User: How can a nanobody grip a site where aromatic rings sit among charged side chains and short stretches of strand? The target is a DUF3006 domain-containing protein from Eubacteriales.

Target sequence: MLLDKRLGVIEAVDGDVYYVKFWELSIPAKLSKVFNKDSVRPKVGDDVLFLWRKDGISEITSVCKNMLEE

Starting nanobody: QVQLQESGGGLVQAGGSLRLSCAASGFTFLNYDMGWYRQAPGKEREFVAAILNNGNALYADSVKGRFTISRDNAKNTVYLQMNSLKPEDTAVYYCAAKDVLRGPRPKYWGQGTQVTVSS

Here is the predicted structure of the unmutated complex.
């Protein structure tokens, strides 16, 4: 099993499911069990670090702080 | 200094095959995921396929089952095998490199290679 962390951008949120833009694909993901519960939950536009799973639901491990683009 | 050079494009009849290559230099190839985009005249550039540095691949729905991306890390080269080509595959194909740990967007782009599929 090949699990790797990657950067993606949250493009939609639907309940527990976050849609992460990665290579222009919309990847469904959930918060990982190791996601810091003291952190603010991911929002549309946030960069996130996630484990991409080709066979299932990917897992968001952290929110990366964005600089706002103009 | 950084260079992505595509090759292998050309004219082919529908149902045919082509293999594109992208030779990379000027950066540490193993730190990058590699991908292919394409752009037809008058349309926005669209994602085709990517291959992670661990060899896992992902594809746009429009090319799944017909295209195969691969990489040769010893040659710093990524390939796109395109089978069962259709006229709607006609486009300029661009190689792209995305740093695994930095930024969510590709950092480097090639100049592109033309693929034309005639009916």
């Amino acid at each position: 099993m090949l699990l790797d962390k990657r950067l993606g951008v949250i493009e939609a949120v639907d309940g527990d499911v976050y849609y992460v833009k990665f290579w222009e694909l919309s990847i469904p993901a959930k918060l990982s069990k190791v996601f810091n519960k003291d952190s603010v939950r991911p929002k549309v536009g946030d960069d996130v670090l996630f484990l991409w799973r080709k066979d299932g639901i990917s897992e968001i491990t952290s929110v990366c702080k964005n600089m706002l683009e103009e | 200094q950084v260079q992505l050079q595509e090759s292998g494009g050309g004219l082919v009849q529908a149902g045919g095959s082509l293999r594109l290559s992208c030779a990379a230099s000027g950066f540490t190839f193993l730190n990058y995921d590699m991908g292919w985009y394409r752009q037809a005249p008058g349309k926005e550039r669209e994602f085709v396929a990517a291959i992670l540095n661990n060899g896992n691949a992902l594809y746009a729905d429009s090319v799944k089952g017909r295209f195969t991306i691969s990489r040769d890390n010893a040659k710093n080269t990524v390939y796109l095998q395109m089978n069962s080509l259709k006229p709607e595959d006609t486009a300029v194909y661009y190689c792209a490199a995305k740093d695994v740990l930095r930024g969510p967007r590709p950092k480097y782009w090639g100049q592109g290679t033309q693929v034309t599929v005639s009916s």

Reply: It has to cover nonpolar surface without leaving buried charges unpaired. Every effect on binding described here, like every structure, is computed rather than measured. Each candidate is compared with the template, the best design so far. Numbering runs sequentially along each chain, without an antibody scheme.

User: What does V100Y in CDR3 do?

Reply: Computed binding holds level, so the template stays. Valine and tyrosine both rest against target Arg6, and the larger ring seems to add nothing useful.

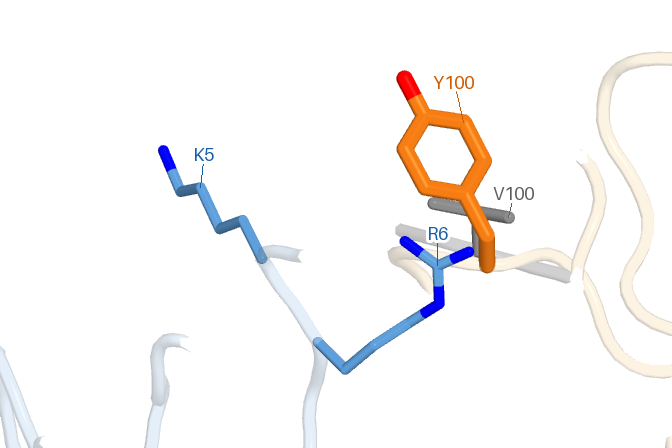
V100Y beside target Lys5 and Arg6, with the old side chain gray, the new one orange and target residues blue. Dashes in these pictures mark polar contacts in a single prediction; only those that persist from model to model count as bonds in the text.

User: And L58V+A96F?

Reply: Computed binding goes down, and the pair is dropped. In the template, CDR2 Leu58 lies against target Phe22, Trp23, Leu25 and Trp52, while CDR3 Ala96 grazes that same Trp23. The candidate cannot be placed reliably. Valine may fall short or phenylalanine may crowd the site, but their effects cannot be separated.

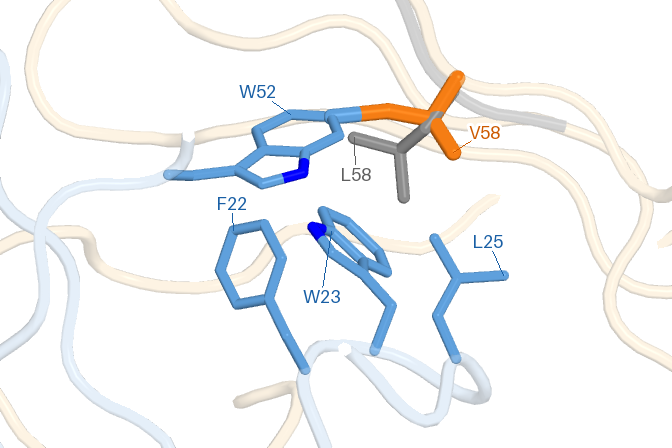
L58V with target Phe22, Trp23, Leu25 and Trp52.

User: What about V100P+P104T, both in CDR3?

Reply: Computed binding goes up, making this the template. Binder position 100 keeps its contact with target Arg6. Where Pro104 meets only target Val9, Thr104 spans Leu7, Gly8 and Val9. Wider coverage of that strand may explain the gain, although the edits come together and binder Asp33 loses its contact with target Trp23.

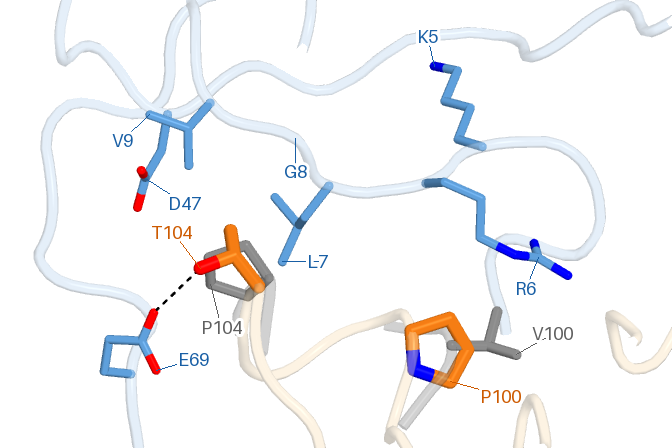
V100P+P104T with target Arg6, Leu7, Gly8 and Val9.

User: How does D33Q in CDR1 fare?

Reply: It sends computed binding far down, so Asp33 stays. The aspartate forms a salt bridge with target Arg6, whereas the glutamine candidate has no dependable pose. Losing the negative charge is a likely cause.

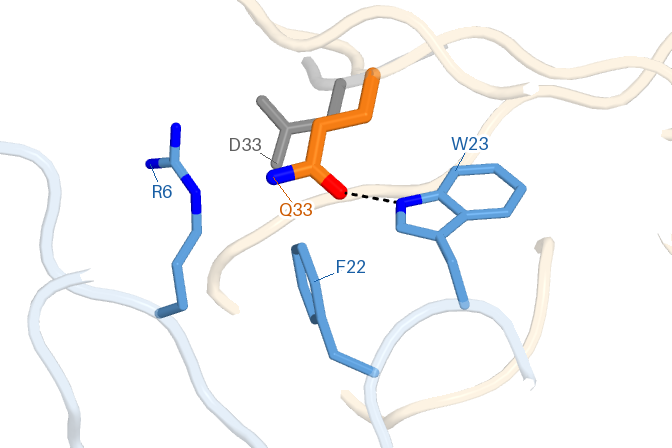
D33Q with target Arg6, Phe22 and Trp23.

User: What happens with N54S in CDR2?

Reply: Computed binding goes up, and Ser54 is carried forward. Binder Asn54 hydrogen-bonds to target Asp4 in the starting design, but in the template it only brushes target Leu3 and Arg6. Serine makes that bond again. Binder Asn56 also gains a hydrogen bond to target Asp4, binder Leu52 settles against the same residue, and binder Asp33 regains target Trp23. The shorter side chain may let the loop sit closer.

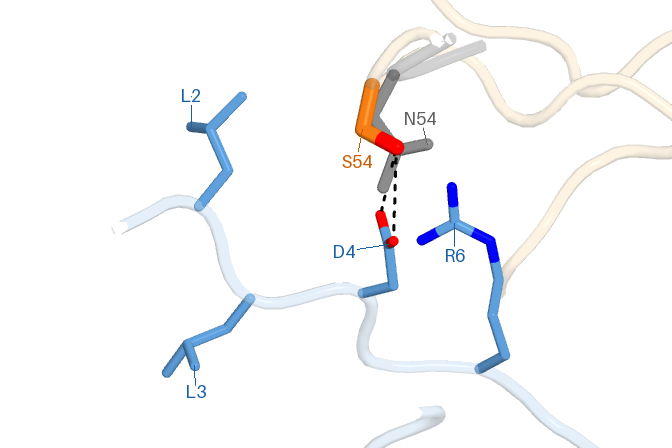
N54S with target Leu2, Leu3, Asp4 and Arg6.

User: And Y59W, further along CDR2?

Reply: Computed binding is essentially unchanged, and Tyr59 remains. Either ring only skims target Leu25, so the extra aromatic surface probably goes unused.

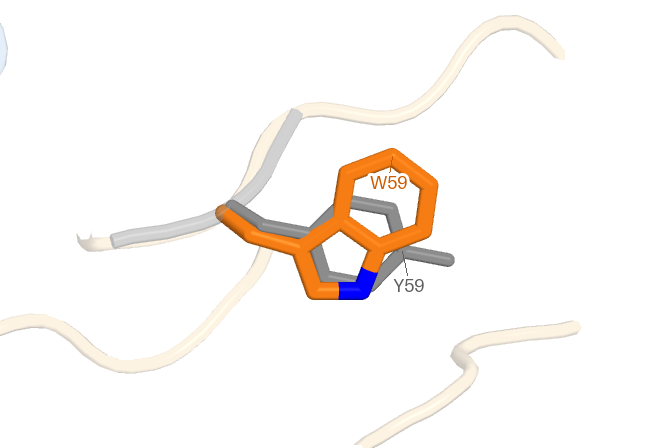
Y59W, with no target residue near enough to draw.

User: What comes of L58F+K107E?

Reply: Computed binding goes down sharply, and neither edit is kept. Binder Phe58 retains target Phe22, Trp23 and Leu25 but loses leucine's contact with target Trp52. CDR3 position 107 has no stable contact with either charge, while binder Leu101 picks up target Lys5. The rigid ring may fit the patch poorly, though the charge reversal could also matter.

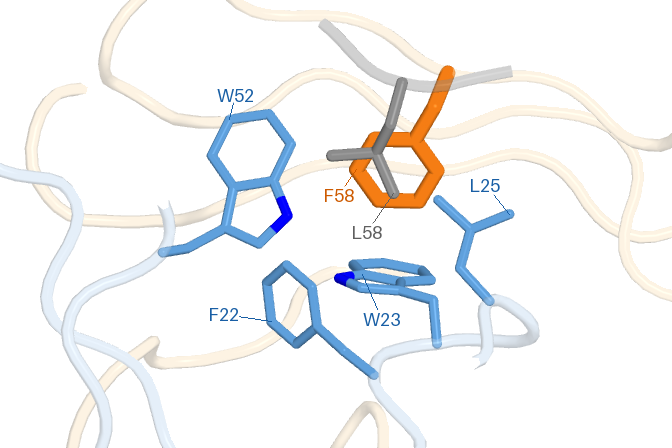
L58F with target Phe22, Trp23, Leu25 and Trp52.

User: What if T104P puts the proline back?

Reply: Computed binding goes down, so Thr104 stays. Contact shrinks from target Leu7, Gly8 and Val9 to Val9 alone. This candidate isolates position 104 and supports the idea that covering the strand helps.

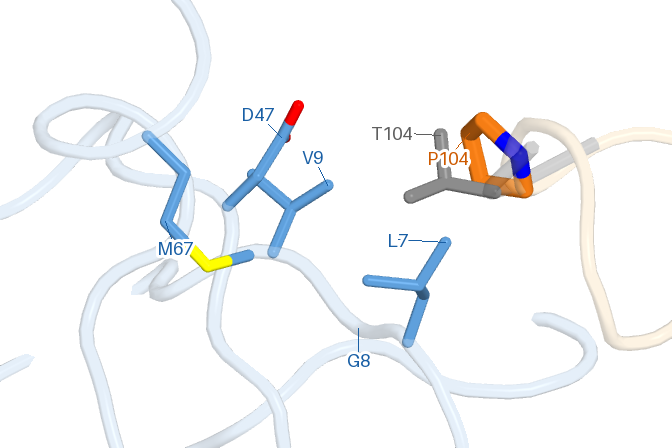
T104P with target Leu7, Gly8 and Val9.

User: How about G103I+R105K, on either side of it?

Reply: Computed binding stays about the same, as does the choice of template. Glycine and isoleucine alike make only glancing contact with target Leu7. Binder Arg105 leans on target Glu69 and lysine has no lasting partner, which suggests that contact is dispensable.

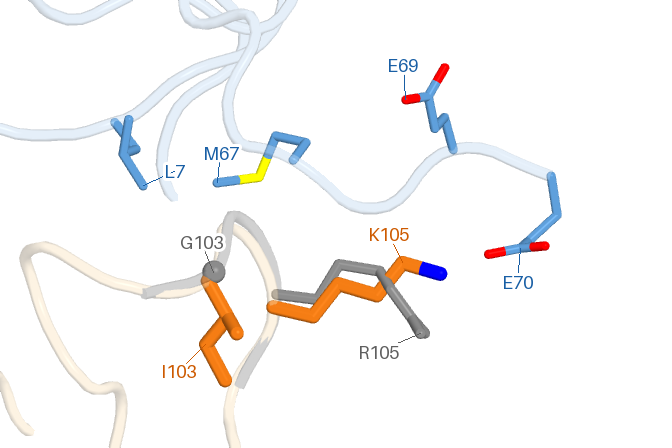
G103I+R105K with target Leu7, Met67, Glu69 and Glu70.

User: What does D33Y+A50F do?

Reply: Computed binding goes a long way down, and the pair is set aside. In the template, Asp33 pairs with target Arg6, and both it and CDR2 Ala50 touch target Trp23. The candidate's placement is uncertain. Lost charge, crowding by the new rings, or both could be responsible.

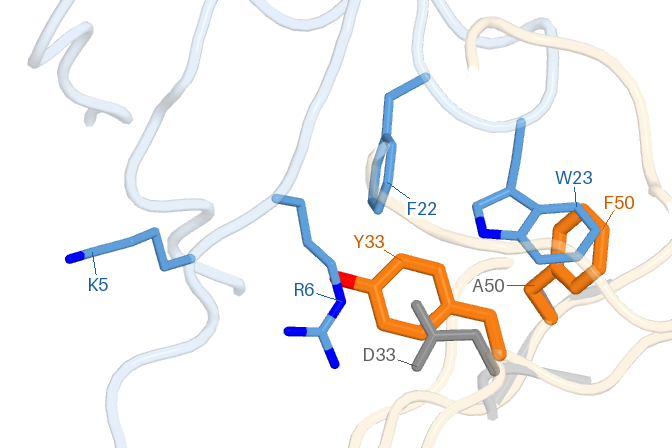
D33Y+A50F laid onto the earlier design's pose, with target Lys5, Arg6, Phe22 and Trp23.

User: And L52R in CDR2?

Reply: Computed binding goes down steeply, so the template keeps Leu52. This leucine nestles among target Asp4, Arg6, Phe22 and Trp52, and no trustworthy pose emerges with arginine. A long, positive side chain plausibly suits neither the rings nor the target's own arginine.

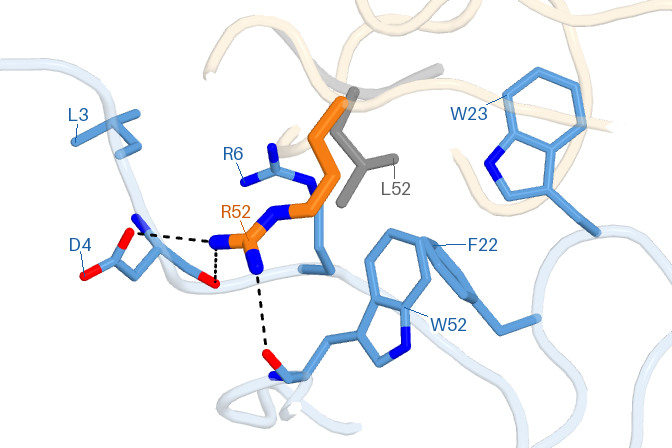
L52R with target Asp4, Arg6, Phe22 and Trp52.

User: How does D33N compare with the template?

Reply: Computed binding is far down, and the edit is discarded. Asparagine is nearly the size of aspartate but cannot form its salt bridge with target Arg6, and the candidate finds no reliable pose. That points to charge more than size.

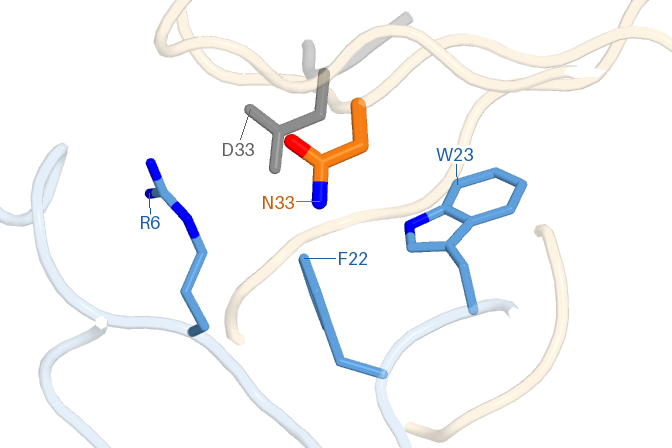
D33N with target Arg6, Phe22 and Trp23.

User: What about D99H in CDR3?

Reply: This takes computed binding up, and His99 joins the template. Neither aspartate nor histidine holds a steady contact, although neighbouring Leu101 gains one with target Lys5. A change in loop shape or charge may help, but direct contacts at position 99 do not explain the result.

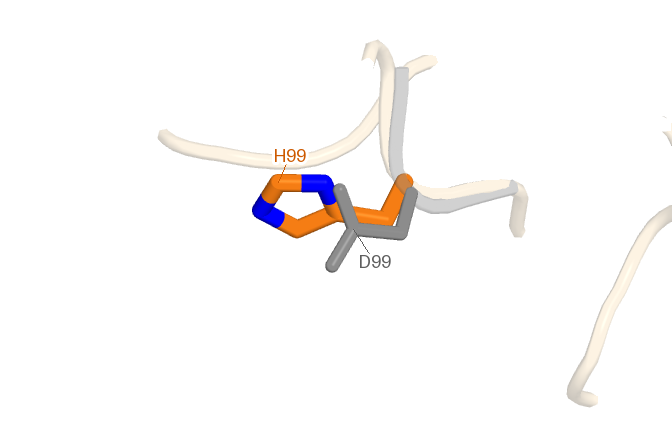
D99H, with no target residue close enough to show.

User: And D33V?

Reply: Computed binding goes down heavily, leaving Asp33 in place. Aspartate engages target Arg6 and Trp23, while the valine candidate cannot be positioned with confidence. A small nonpolar group apparently cannot stand in for the charge either.

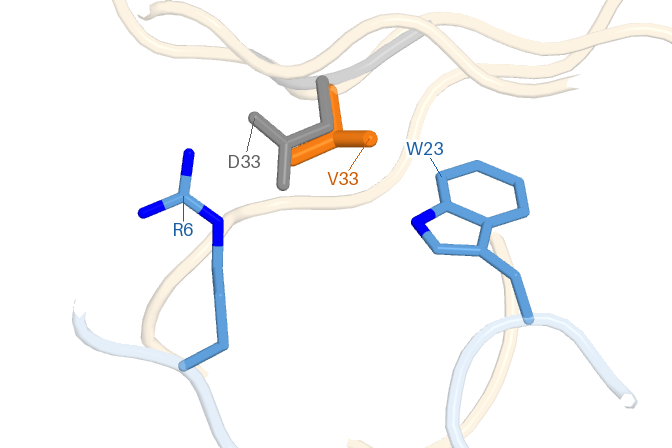
D33V laid onto the earlier design's pose, with target Arg6 and Trp23.

User: What follows from R102L in CDR3?

Reply: Computed binding hardly moves, so Arg102 remains. Arginine lightly touches target Leu7, Leu68 and Glu70, and leucine just reaches Leu7 and Leu68. The position looks peripheral.

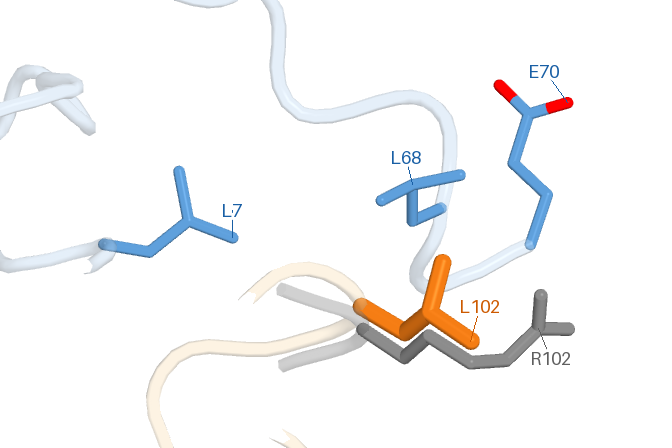
R102L with target Leu7, Leu68 and Glu70.

User: How does P100T+L101G fare?

Reply: There is no real change in computed binding, and the template stands. Binder Thr100 still meets target Arg6 but lacks Pro100's backbone-to-backbone hydrogen bond with target Leu7. Binder Leu101 rests on target Lys5 and Arg6, whereas glycine merely grazes target Leu7. The contacts do not explain why these losses are tolerated.

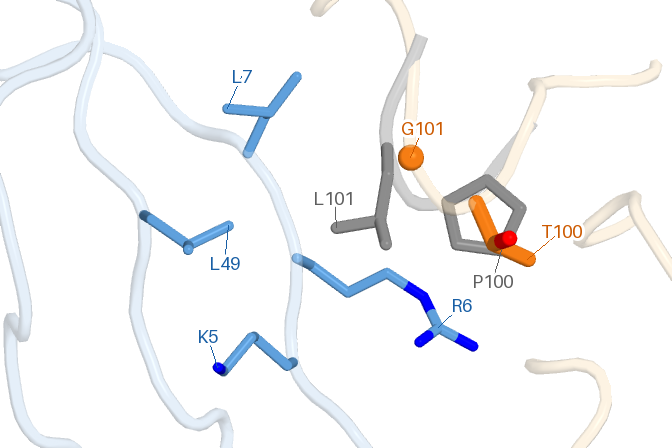
P100T+L101G with target Lys5, Arg6, Leu7 and Leu49.

User: And T104L?

Reply: Computed binding holds steady, so Thr104 is retained. Leucine covers target Leu7, Gly8 and Val9 as threonine does, though the backbone bond between binder Pro100 and target Leu7 disappears. Since proline covers less and fares worse, spanning the strand seems to matter more than having a hydroxyl.

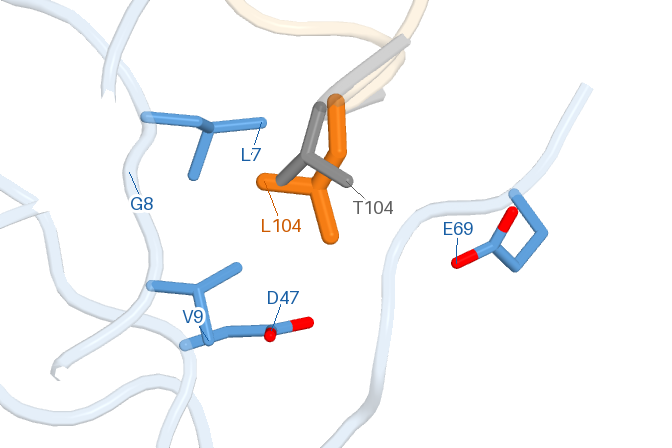
T104L with target Leu7, Gly8 and Val9.

User: Which design comes out best overall?

Reply: The template carrying N54S+D99H+V100P+P104T. Its computed binding is far above that of the start, and its interface is predicted with confidence.

Final sequence: QVQLQESGGGLVQAGGSLRLSCAASGFTFLNYDMGWYRQAPGKEREFVAAILNSGNALYADSVKGRFTISRDNAKNTVYLQMNSLKPEDTAVYYCAAKHPLRGTRPKYWGQGTQVTVSS

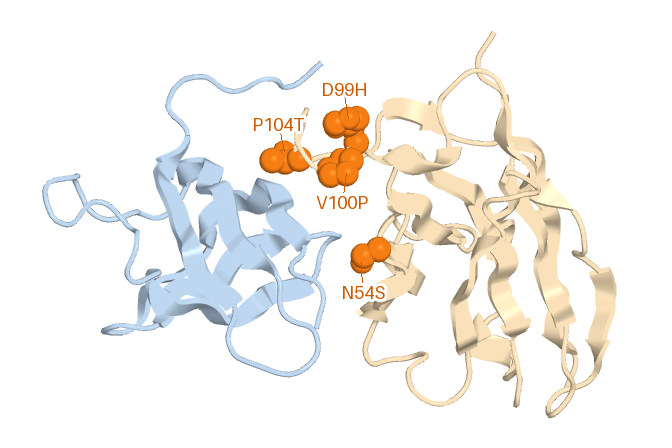
The whole final complex, with the target pale blue, the binder pale orange and side chains that differ from the start as orange spheres.

User: So what does this target want from a binder?

Reply: The predictions favor aspartate at binder position 33, facing target Arg6, and leucines at 52 and 58 against the patch around target Phe22 and Trp52. They also favor a small hydrogen-bonding serine at 54 for target Asp4, threonine or leucine at 104 along the target's Leu7 to Val9 strand, and histidine over aspartate at 99, for unclear reasons. Binder Tyr37, Phe47, Ala50, Lys98 and Pro106 surround target Trp23, though no candidate tests them individually.

Binder positions 59, 100 to 103 and 105 tolerate the edits tried. The predictions argue against an uncharged residue at 33, arginine at 52 and proline at 104. Replacing Leu58 or putting phenylalanine at 50 or 96 also looks risky, but that evidence comes only from paired edits.